Substitutions in an antibody against holo-[acyl-carrier-protein] synthase

An arginine projected from a helix of the target, its positive charge met by acidic side chains of an antibody Fv. The target was holo-[acyl-carrier-protein] synthase from Gammaproteobacteria. All structures and binding outcomes described here were computed, not measured.

Target sequence: MMPTGTGIDIVEVERIKTILAQKNGPRFMQKILHASEISECQSYSNQAAYVAKRFAVKEAMAKALGTGIGTQLAFTDMYVEHDALGKPELKFTQDCTQRLNLQDKHVLLSIADEAAYAVAHVMLFAK

Starting antibody: VH: QVHLQQSGAELLRPGTSVKMSCKASGYNFTKHYLGWTKQRPGHGLEWIGDILLDLSVINYNEKFKGKATLTADKSSSTAYMQFSSLTSEDSAIYYCAREGTDYDDEDDEEYWGQGTSVTVSS VL: DIILTQDELSNPVTSGESVSISCRSSKSLLSYRGENELNWFLQRPGQSPQLLIYLASKRESGVSDRFSGSGSGTDFTLEISRVKAEDVGVYYCQQDLGAQLTFGGGTKLEIK

Backbone model:
């Protein structure tokens, strides 16, 4: 089984923290996070780290597909859930899944972070 | 001082395209959202989209996806908006604006360009 | 999309009077920071829009203290005291909480 796409992205947490503190912070958060993630994020003490990880994931997915973020794949079309063991899984809205035929793909996700950076890697395989 | 200079008025035929410009000066072009707003007589103000170069973020009003294309040139500090497949409903004044600051706690003043008048006639 | 509704003023305003302009939002504009993401603009005849009030109640630099904003959640008001000829124009509210920026339909201020 050969991967059909791969993407990686790294995000400096301090850049996200600065944006969230400014006048347009709420608008930025609304543009990056799916509604379920906005709700989850409010319970976190380090919201900048939360958003940085999600930004890195979504950019990595866009790179793996080769579409970039835009009309075919928006930040809010994607959200991260965790399984019973805490493994992150990338999920998509129904409309996005249909538009990009994501039902025909395995989407694998890994997230790592440090105090200063968040990193995400996405691999795509055909089913 | 912050200044946004927009390109001149356009008179165009239906079915053609137009690309208008907004040249920024007096601030760090890449660290602020630059947005575009349409004003058609009797319809008020309608946001089209914006661009933030530092993080490569471009946002569109759903109504204008596929119609408007936002681009920018960092080296000339110039933003562009292109409209395709022009109709009479595209006749309007189009404004660019520096939206709020996304970095630093510096001055958060909003600045608007003078507007570009677009007239689409048959 | 978040829909903003503005009422028309019922009568032209006498110079020196105070006036209130309302804006109602289809959704709460309260952000994760506890701020109301509602702005007020004035567009004078033949001019570009000018930001007057941000975060519902804060005046932009250089804006007269005759302008004050209030409200929270879904209901907002712009107050203009001692109305002058230079205040003539169309007043727009705008929300910047959501991914889609939206404006109200505008409220025209005229002096008789």
């Amino acid at each position: 089984m050969m991967p059909t796409g791969t993407g990686i992205d790294i995000v400096e947490v301090e850049r996200i923290k600065t944006i969230l503190a400014q006048k347009n912070g709420p608008r930025f958060m609304q543009k990056i996070l799916h509604a379920s993630e906005i709700s989850e994020c409010q319970s976190y003490s380090n919201q900048a780290a939360y958003v940085a990880k999600r930004f890195a994931v979504k950019e990595a997915m866009a790179k793996a597909l080769g579409t970039g973020i835009g009309t075919q794949l928006a930040f809010t079309d994607m959200y991260v859930e965790h399984d019973a063991l805490g493994k992150p899984e990338l999920k998509f809205t129904q409309d996005c899944t249909q538009r990009l035929n994501l039902q025909d793909k395995h989407v694998l996700l890994s997230i790592a972070d440090e105090a200063a950076y968040a990193v995400a890697h996405v691999m795509l395989f055909a089913k | 001082q912050v200044h946004l200079q927009q390109s001149g008025a356009e008179l165009l035929r239906p079915g053609t395209s137009v690309k208008m410009s907004c040249k920024a000066s007096g601030y760090n072009f890449t660290k602020h959202y630059l947005g575009w707003t349409k004003q058609r007589p009797g319809h008020g103000l309608e946001w089209i989209g914006d661009i933030l170069l530092d993080l490569s973020v471009i946002n569109y009003n759903e109504k204008f996806k596929g119609k408007a294309t936002l681009t920018a040139d960092k080296s000339s500090s110039t933003a562009y908006m292109q409209f395709s497949s022009l109709t009479s409903e595209d006749s309007a004044i189009y404004y660019c604006a520096r939206e709020g600051t996304d970095y630093d706690d510096e001055d958060d003043e909003e600045y608007w360009g003078q507007g570009t008048s677009v007239t689409v006639s048959s | 999309d978040i829909i903003l509704t503005q009422d028309e003023l019922s009568n032209p305003v006498t110079s020196g009077e105070s006036v209130s302009i309302s804006c109602r939002s289809s959704k709460s504009l309260l952000s994760y920071r506890g701020e109301n993401e509602l702005n007020w603009f004035l567009q004078r005849p033949g001019q570009s829009p000018q930001l007057l009030i941000y975060l519902a109640s804060k005046r932009e630099s250089g804006v007269s203290d005759r302008f004050s904003g209030s409200g929270s959640g879904t209901d907002f008001t712009l107050e203009i005291s001692r109305v002058k000829a230079e205040d003539v124009g169309v007043y727009y509210c705008q929300q910047d909480l959501g991914a889609q920026l939206t404006f109200g339909g505008g409220t025209k201020l005229e002096i008789k």

Antibody residues are labelled heavy or light and numbered sequentially along each chain. The arginine, target Arg27, formed salt bridges with heavy Asp50 and Glu99. Heavy Asp50 also paired with target Lys31, and heavy Asp54 with target Arg15. Heavy Leu55 lay against target Ile19 and Phe28, while CDR-L1 gathered around target Pro26. Each mutant was compared with its parent, the best design up to that point.

Light Arg33Tyr was predicted to impair binding. The arginine had hydrogen-bonded to the backbone of target Ala21, Gln22 and Lys23 and rested on Pro26. Tyrosine probably could not replace its spread of hydrogen-bond donors, though the mutant had no reliable pose to confirm this.

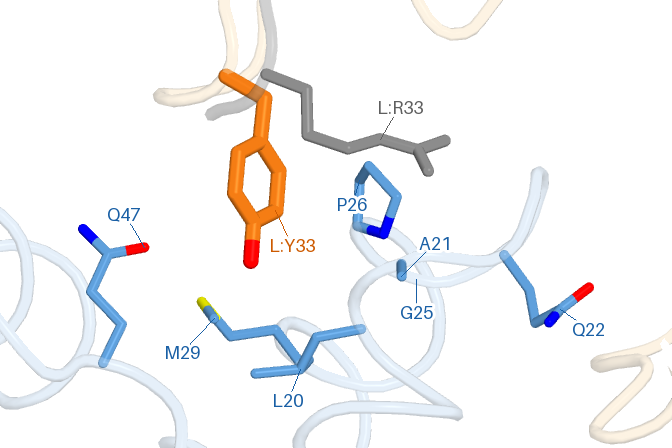
Light Arg33Tyr, with the old side chain in gray, the new one in orange, and target residues including Ala21, Gln22 and Pro26 in blue. The close-ups each come from a single predicted structure, whose polar contacts are dashed; the discussion ignores those that don't recur across predictions.

The calculation favored heavy Gly100Asp, and this mutant became the parent. A backbone hydrogen bond from this CDR-H3 position to target Asn24 gave way to packing against the same residue. Contacts were lost elsewhere, including that of heavy Thr101 with target Gln22, so the interface did not readily explain the gain.

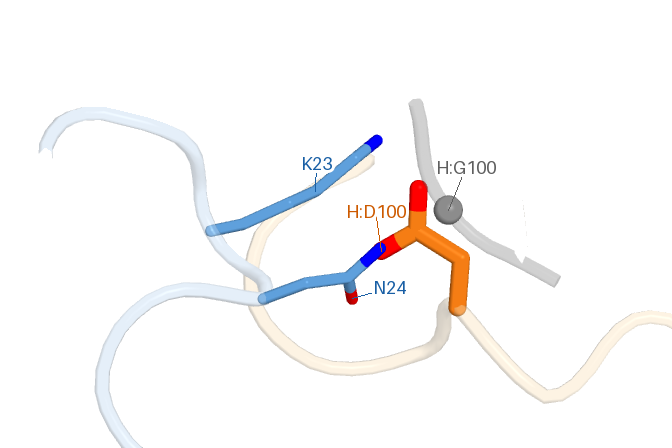
Heavy Gly100Asp beside target Lys23 and Asn24.

Light Ser31Leu + Tyr32Trp + Asp96Thr was strongly disfavored. Light Ser31 and Tyr32 had both touched target Pro26, with the tyrosine extending to Met29 and Gln42, while light Asp96 only grazed target Arg27. The mutant could not be placed with confidence. Larger side chains may have crowded the proline, but no single substitution could be blamed.

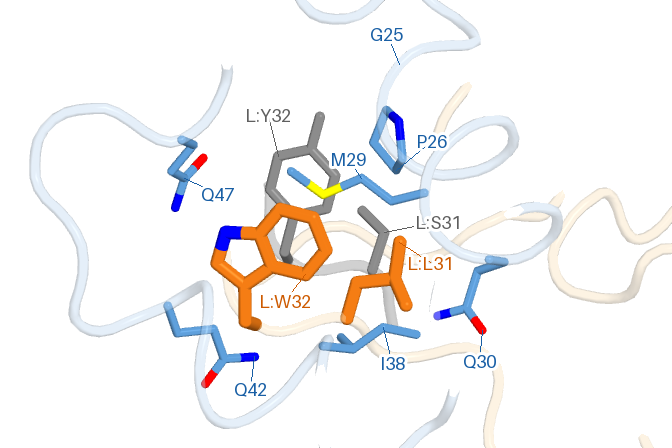
Light Ser31Leu and Tyr32Trp near target Pro26, Met29 and Gln42.

Light Gly98Ser left predicted binding essentially unchanged and was not kept. This CDR-L3 glycine had brushed target Arg27 and Gln30, and serine made only marginal contact with Arg27.

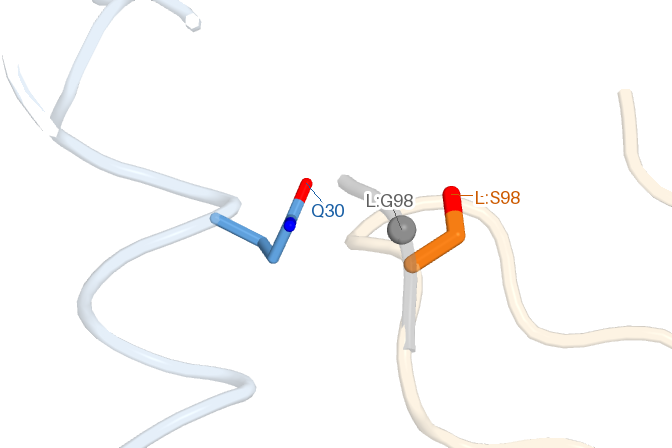
Light Gly98Ser next to target Gln30.

Heavy Leu52Val was predicted to improve binding greatly and was carried forward. In CDR-H2, valine kept the leucine's contact with target Phe28 and also met Lys31. Heavy Asn59 gained a hydrogen bond to target Lys31, and target Lys23 acquired packing from light Leu55 and a salt bridge with light Asp96. The shorter hydrophobic side chain may have let both chains settle more closely onto the target.

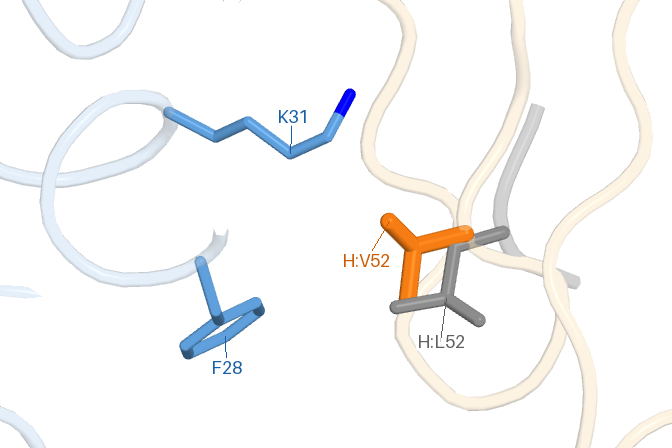
Heavy Leu52Val with target Phe28 and Lys31.

For heavy Tyr33Pro + Leu55Met + Val57Thr, the prediction was a large loss of binding. Heavy Tyr33 had contacted target Asn24 and Lys31, while heavy Leu55 and Val57 together covered a hydrophobic patch of target Ile19, Phe28, Ile32, Phe55 and Phe75. No dependable pose emerged. Proline might have distorted CDR-H1, and threonine's hydroxyl might have suited the patch poorly, but these effects were not separated.

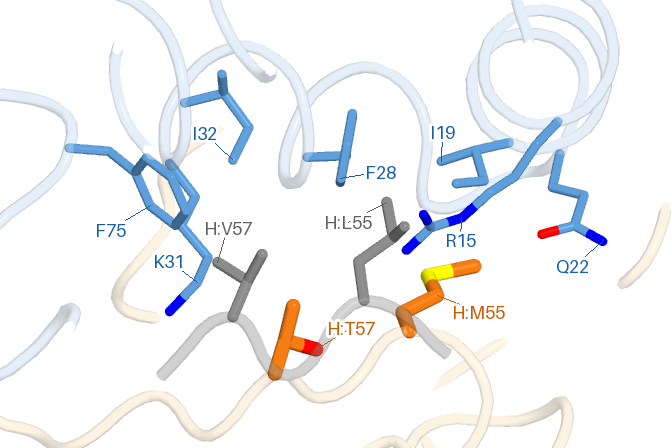
Heavy Leu55Met and Val57Thr among target Ile19, Phe28, Ile32 and Phe75.

Heavy Glu99Asp was strongly disfavored by the calculation. The glutamate's salt bridge with target Arg27 was replaced by a hydrogen bond to Asn24, and heavy Val52 and Asn59 lost their packing and hydrogen bond, respectively, with target Lys31. Aspartate carries the same charge but is one methylene shorter, which suggested that reach mattered here.

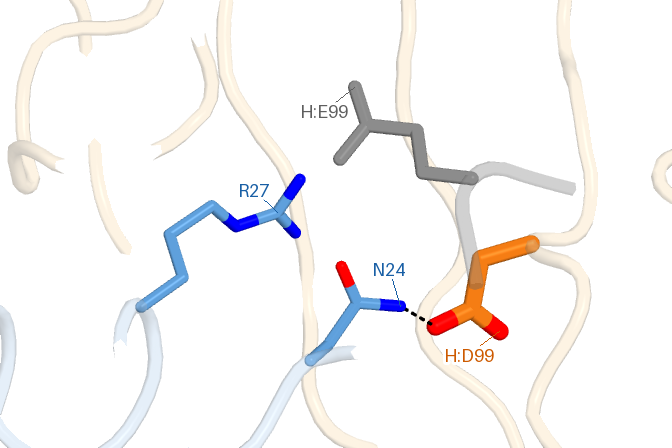
Heavy Glu99Asp near target Asn24 and Arg27.

Heavy Asp50Asn + Thr101Val + Tyr103Trp was predicted to impair binding severely. In the parent, heavy Asp50 bridged target Arg27 and Lys31, heavy Tyr103 leaned on target Gln22 and Lys23, and heavy Thr101 skimmed the same loop. Neutralizing the aspartate was a plausible cause, although the mutant's pose was uncertain and the other substitutions could have contributed.

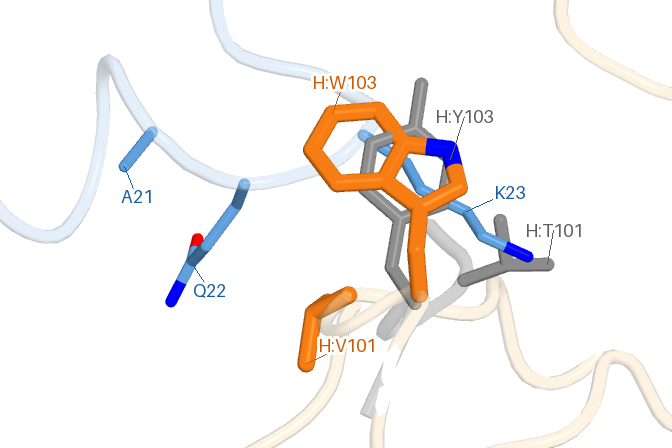
Heavy Thr101Val and Tyr103Trp beside target Ala21, Gln22 and Lys23.

Heavy Tyr33Trp + heavy Leu55Asp + light Tyr32Phe was disfavored by a wide margin. Tryptophan kept the contacts with target Asn24 and Lys31 and added Arg27 and Phe28, while light Phe32 no longer reached target Gln42. Heavy Asp55 left the hydrophobic patch to pair with target Arg15, which lost its bonds to heavy Asp54. Giving up that nonpolar packing may have outweighed the new contacts.

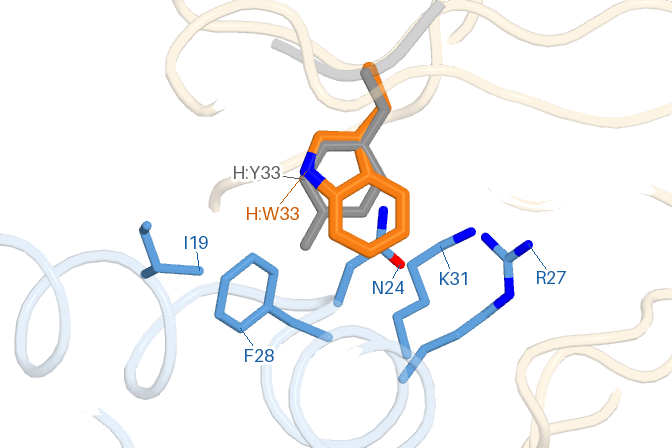
Heavy Tyr33Trp with target Asn24, Arg27, Phe28 and Lys31.

With heavy Tyr103Glu, predicted binding stayed about level, and the parent was retained. The ring's contacts with target Gln22 and Lys23 disappeared, and glutamate found no stable partner. Heavy Asp100 and Thr101 took up contacts with that loop, perhaps compensating.

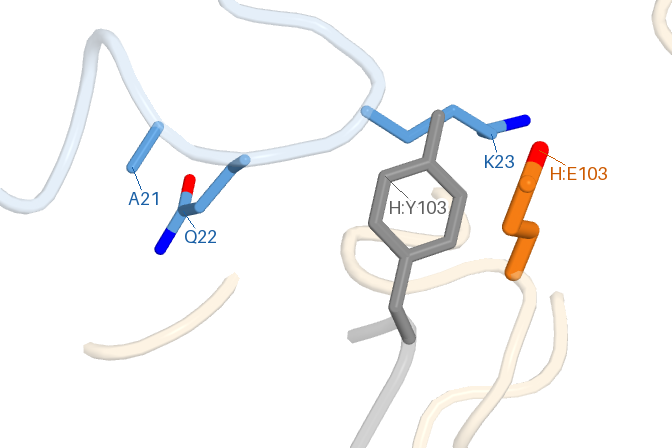
Heavy Tyr103Glu alongside target Ala21, Gln22 and Lys23.

Heavy Asp102Asn + light Ser31Gln + light Tyr32His was disfavored. Heavy Asn102 made fuller contact with target Gln22, and light Gln31 stayed against target Pro26. Light His32, however, kept target Gln42 while losing Pro26 and Met29, and light Arg33 lost its hydrogen bond to the backbone of target Gln22. The smaller, more polar ring may have covered the proline and methionine poorly, though it was not tested alone.

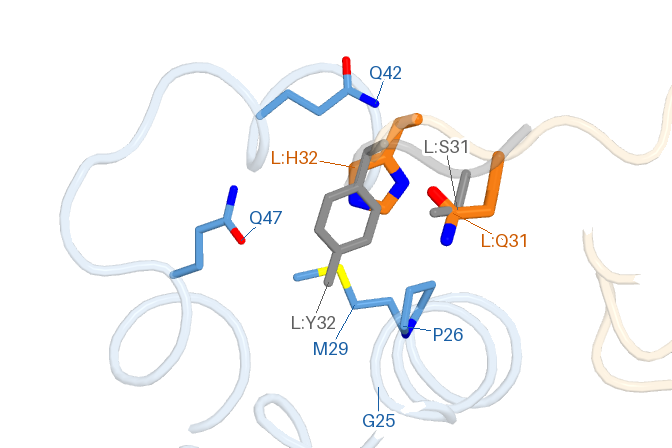
Light Ser31Gln and Tyr32His near target Pro26, Met29 and Gln42.

Heavy Asp100Gly, a return to the starting residue, was predicted to impair binding. Packing against target Asn24 faded to a glancing touch, and light Leu55 and Asp96 lost their interactions with target Lys23. Aspartate was thus preferred in both backgrounds, possibly because glycine left CDR-H3 too flexible.

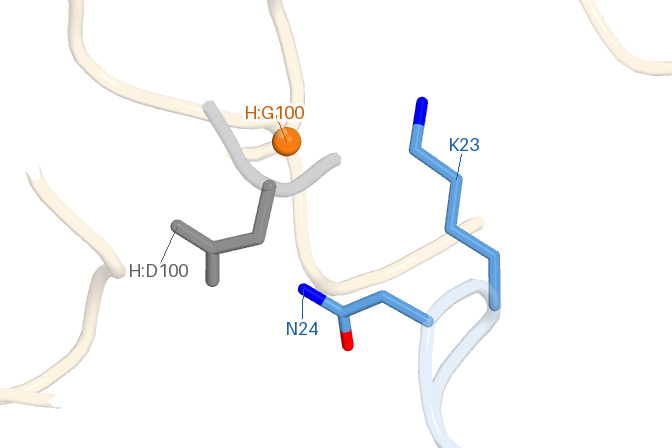
Heavy Asp100Gly beside target Lys23 and Asn24.

Heavy Asp54Leu was roughly neutral in the calculation and was not adopted. Leucine exchanged the salt bridge and backbone hydrogen bond with target Arg15 for packing against Arg15 and Ile19. CDR-H1 gained hydrogen bonds to target Gln22 and Asn24 as the light chain lost contacts with target Lys23, so gains and losses may have balanced.

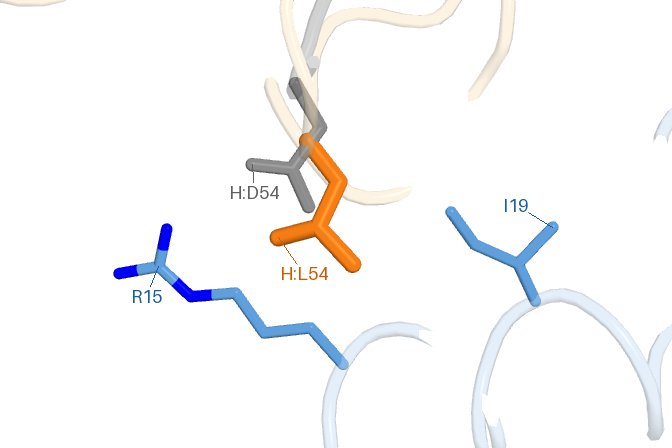
Heavy Asp54Leu with target Arg15 and Ile19.

Heavy Asp50Trp was disfavored by the calculation. Tryptophan still touched target Arg27 and Lys31 but could not form the aspartate's salt bridges, and heavy Tyr33 and Val52 lost contact with target Lys31. Bulk seemed a poor replacement for charge beside these basic residues.

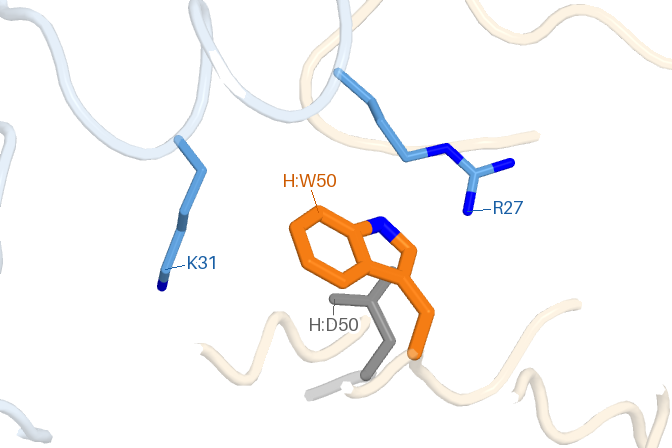
Heavy Asp50Trp facing target Arg27 and Lys31.

Heavy Tyr33Glu + Thr101Lys + Asp104Ser was predicted to improve binding and became the parent. Where tyrosine had simply rested against target Asn24 and Lys31, glutamate hydrogen-bonded to Asn24 and formed salt bridges with Arg27 and Lys31. Heavy Lys101 turned the threonine's faint contact into packing and a backbone-to-backbone hydrogen bond with target Lys23. Heavy position 104 had no lasting contact before or after. The added charge pairing may have outweighed the interactions that heavy Val52 and Asn59 lost with target Lys31, but none of these substitutions was tested alone.

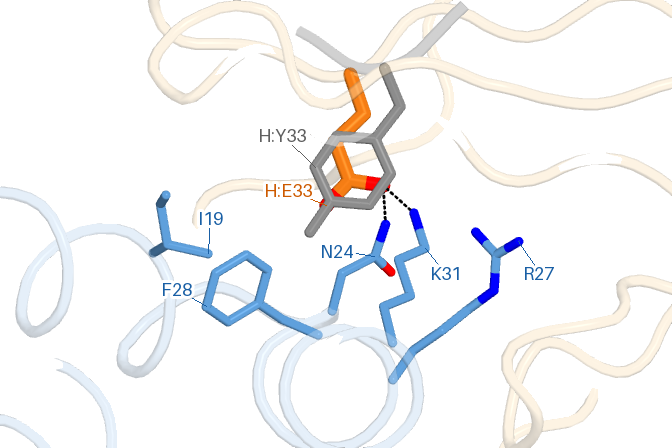
Heavy Tyr33Glu among target Asn24, Arg27, Phe28 and Lys31.

This mutant was the best design overall, carrying heavy Tyr33Glu + Leu52Val + Gly100Asp + Thr101Lys + Asp104Ser with an unchanged light chain. Its interface was modelled with confidence, and it was predicted to bind far better than the starting antibody.

Final antibody: VH: QVHLQQSGAELLRPGTSVKMSCKASGYNFTKHELGWTKQRPGHGLEWIGDIVLDLSVINYNEKFKGKATLTADKSSSTAYMQFSSLTSEDSAIYYCAREDKDYSDEDDEEYWGQGTSVTVSS VL: DIILTQDELSNPVTSGESVSISCRSSKSLLSYRGENELNWFLQRPGQSPQLLIYLASKRESGVSDRFSGSGSGTDFTLEISRVKAEDVGVYYCQQDLGAQLTFGGGTKLEIK

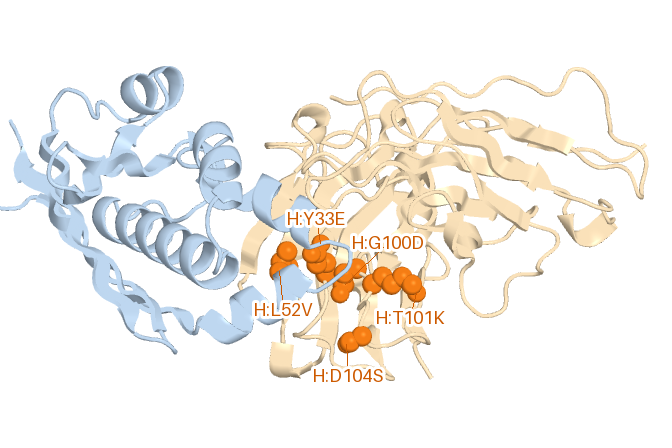
The final complex, with the target in pale blue, the antibody in pale orange, and side chains that differ from the start as orange spheres.

Overall, the predictions favored an acidic cluster facing target Arg27 and Lys31: aspartate at heavy 50, the longer glutamate at heavy 99 and, on the evidence of a combined mutant, glutamate at heavy 33. Over the hydrophobic patch around target Phe28, they favored compact valine at heavy 52, with leucine and valine retained at heavy 55 and 57. Along the target stretch from Leu20 to Asn24, they preferred aspartate to glycine at heavy 100 and the hydrogen-bonding arginine to tyrosine at light 33. A small serine and a tyrosine at light 31 and 32 remained the favored cover for target Pro26.

Heavy 54, heavy 103 and light 98 tolerated the replacements tried without predicted gain. The changes to avoid, by these calculations, were shortening or removing the acids facing target Arg27 and, less certainly because they came in combinations, placing polar side chains on the hydrophobic patch or larger ones around target Pro26.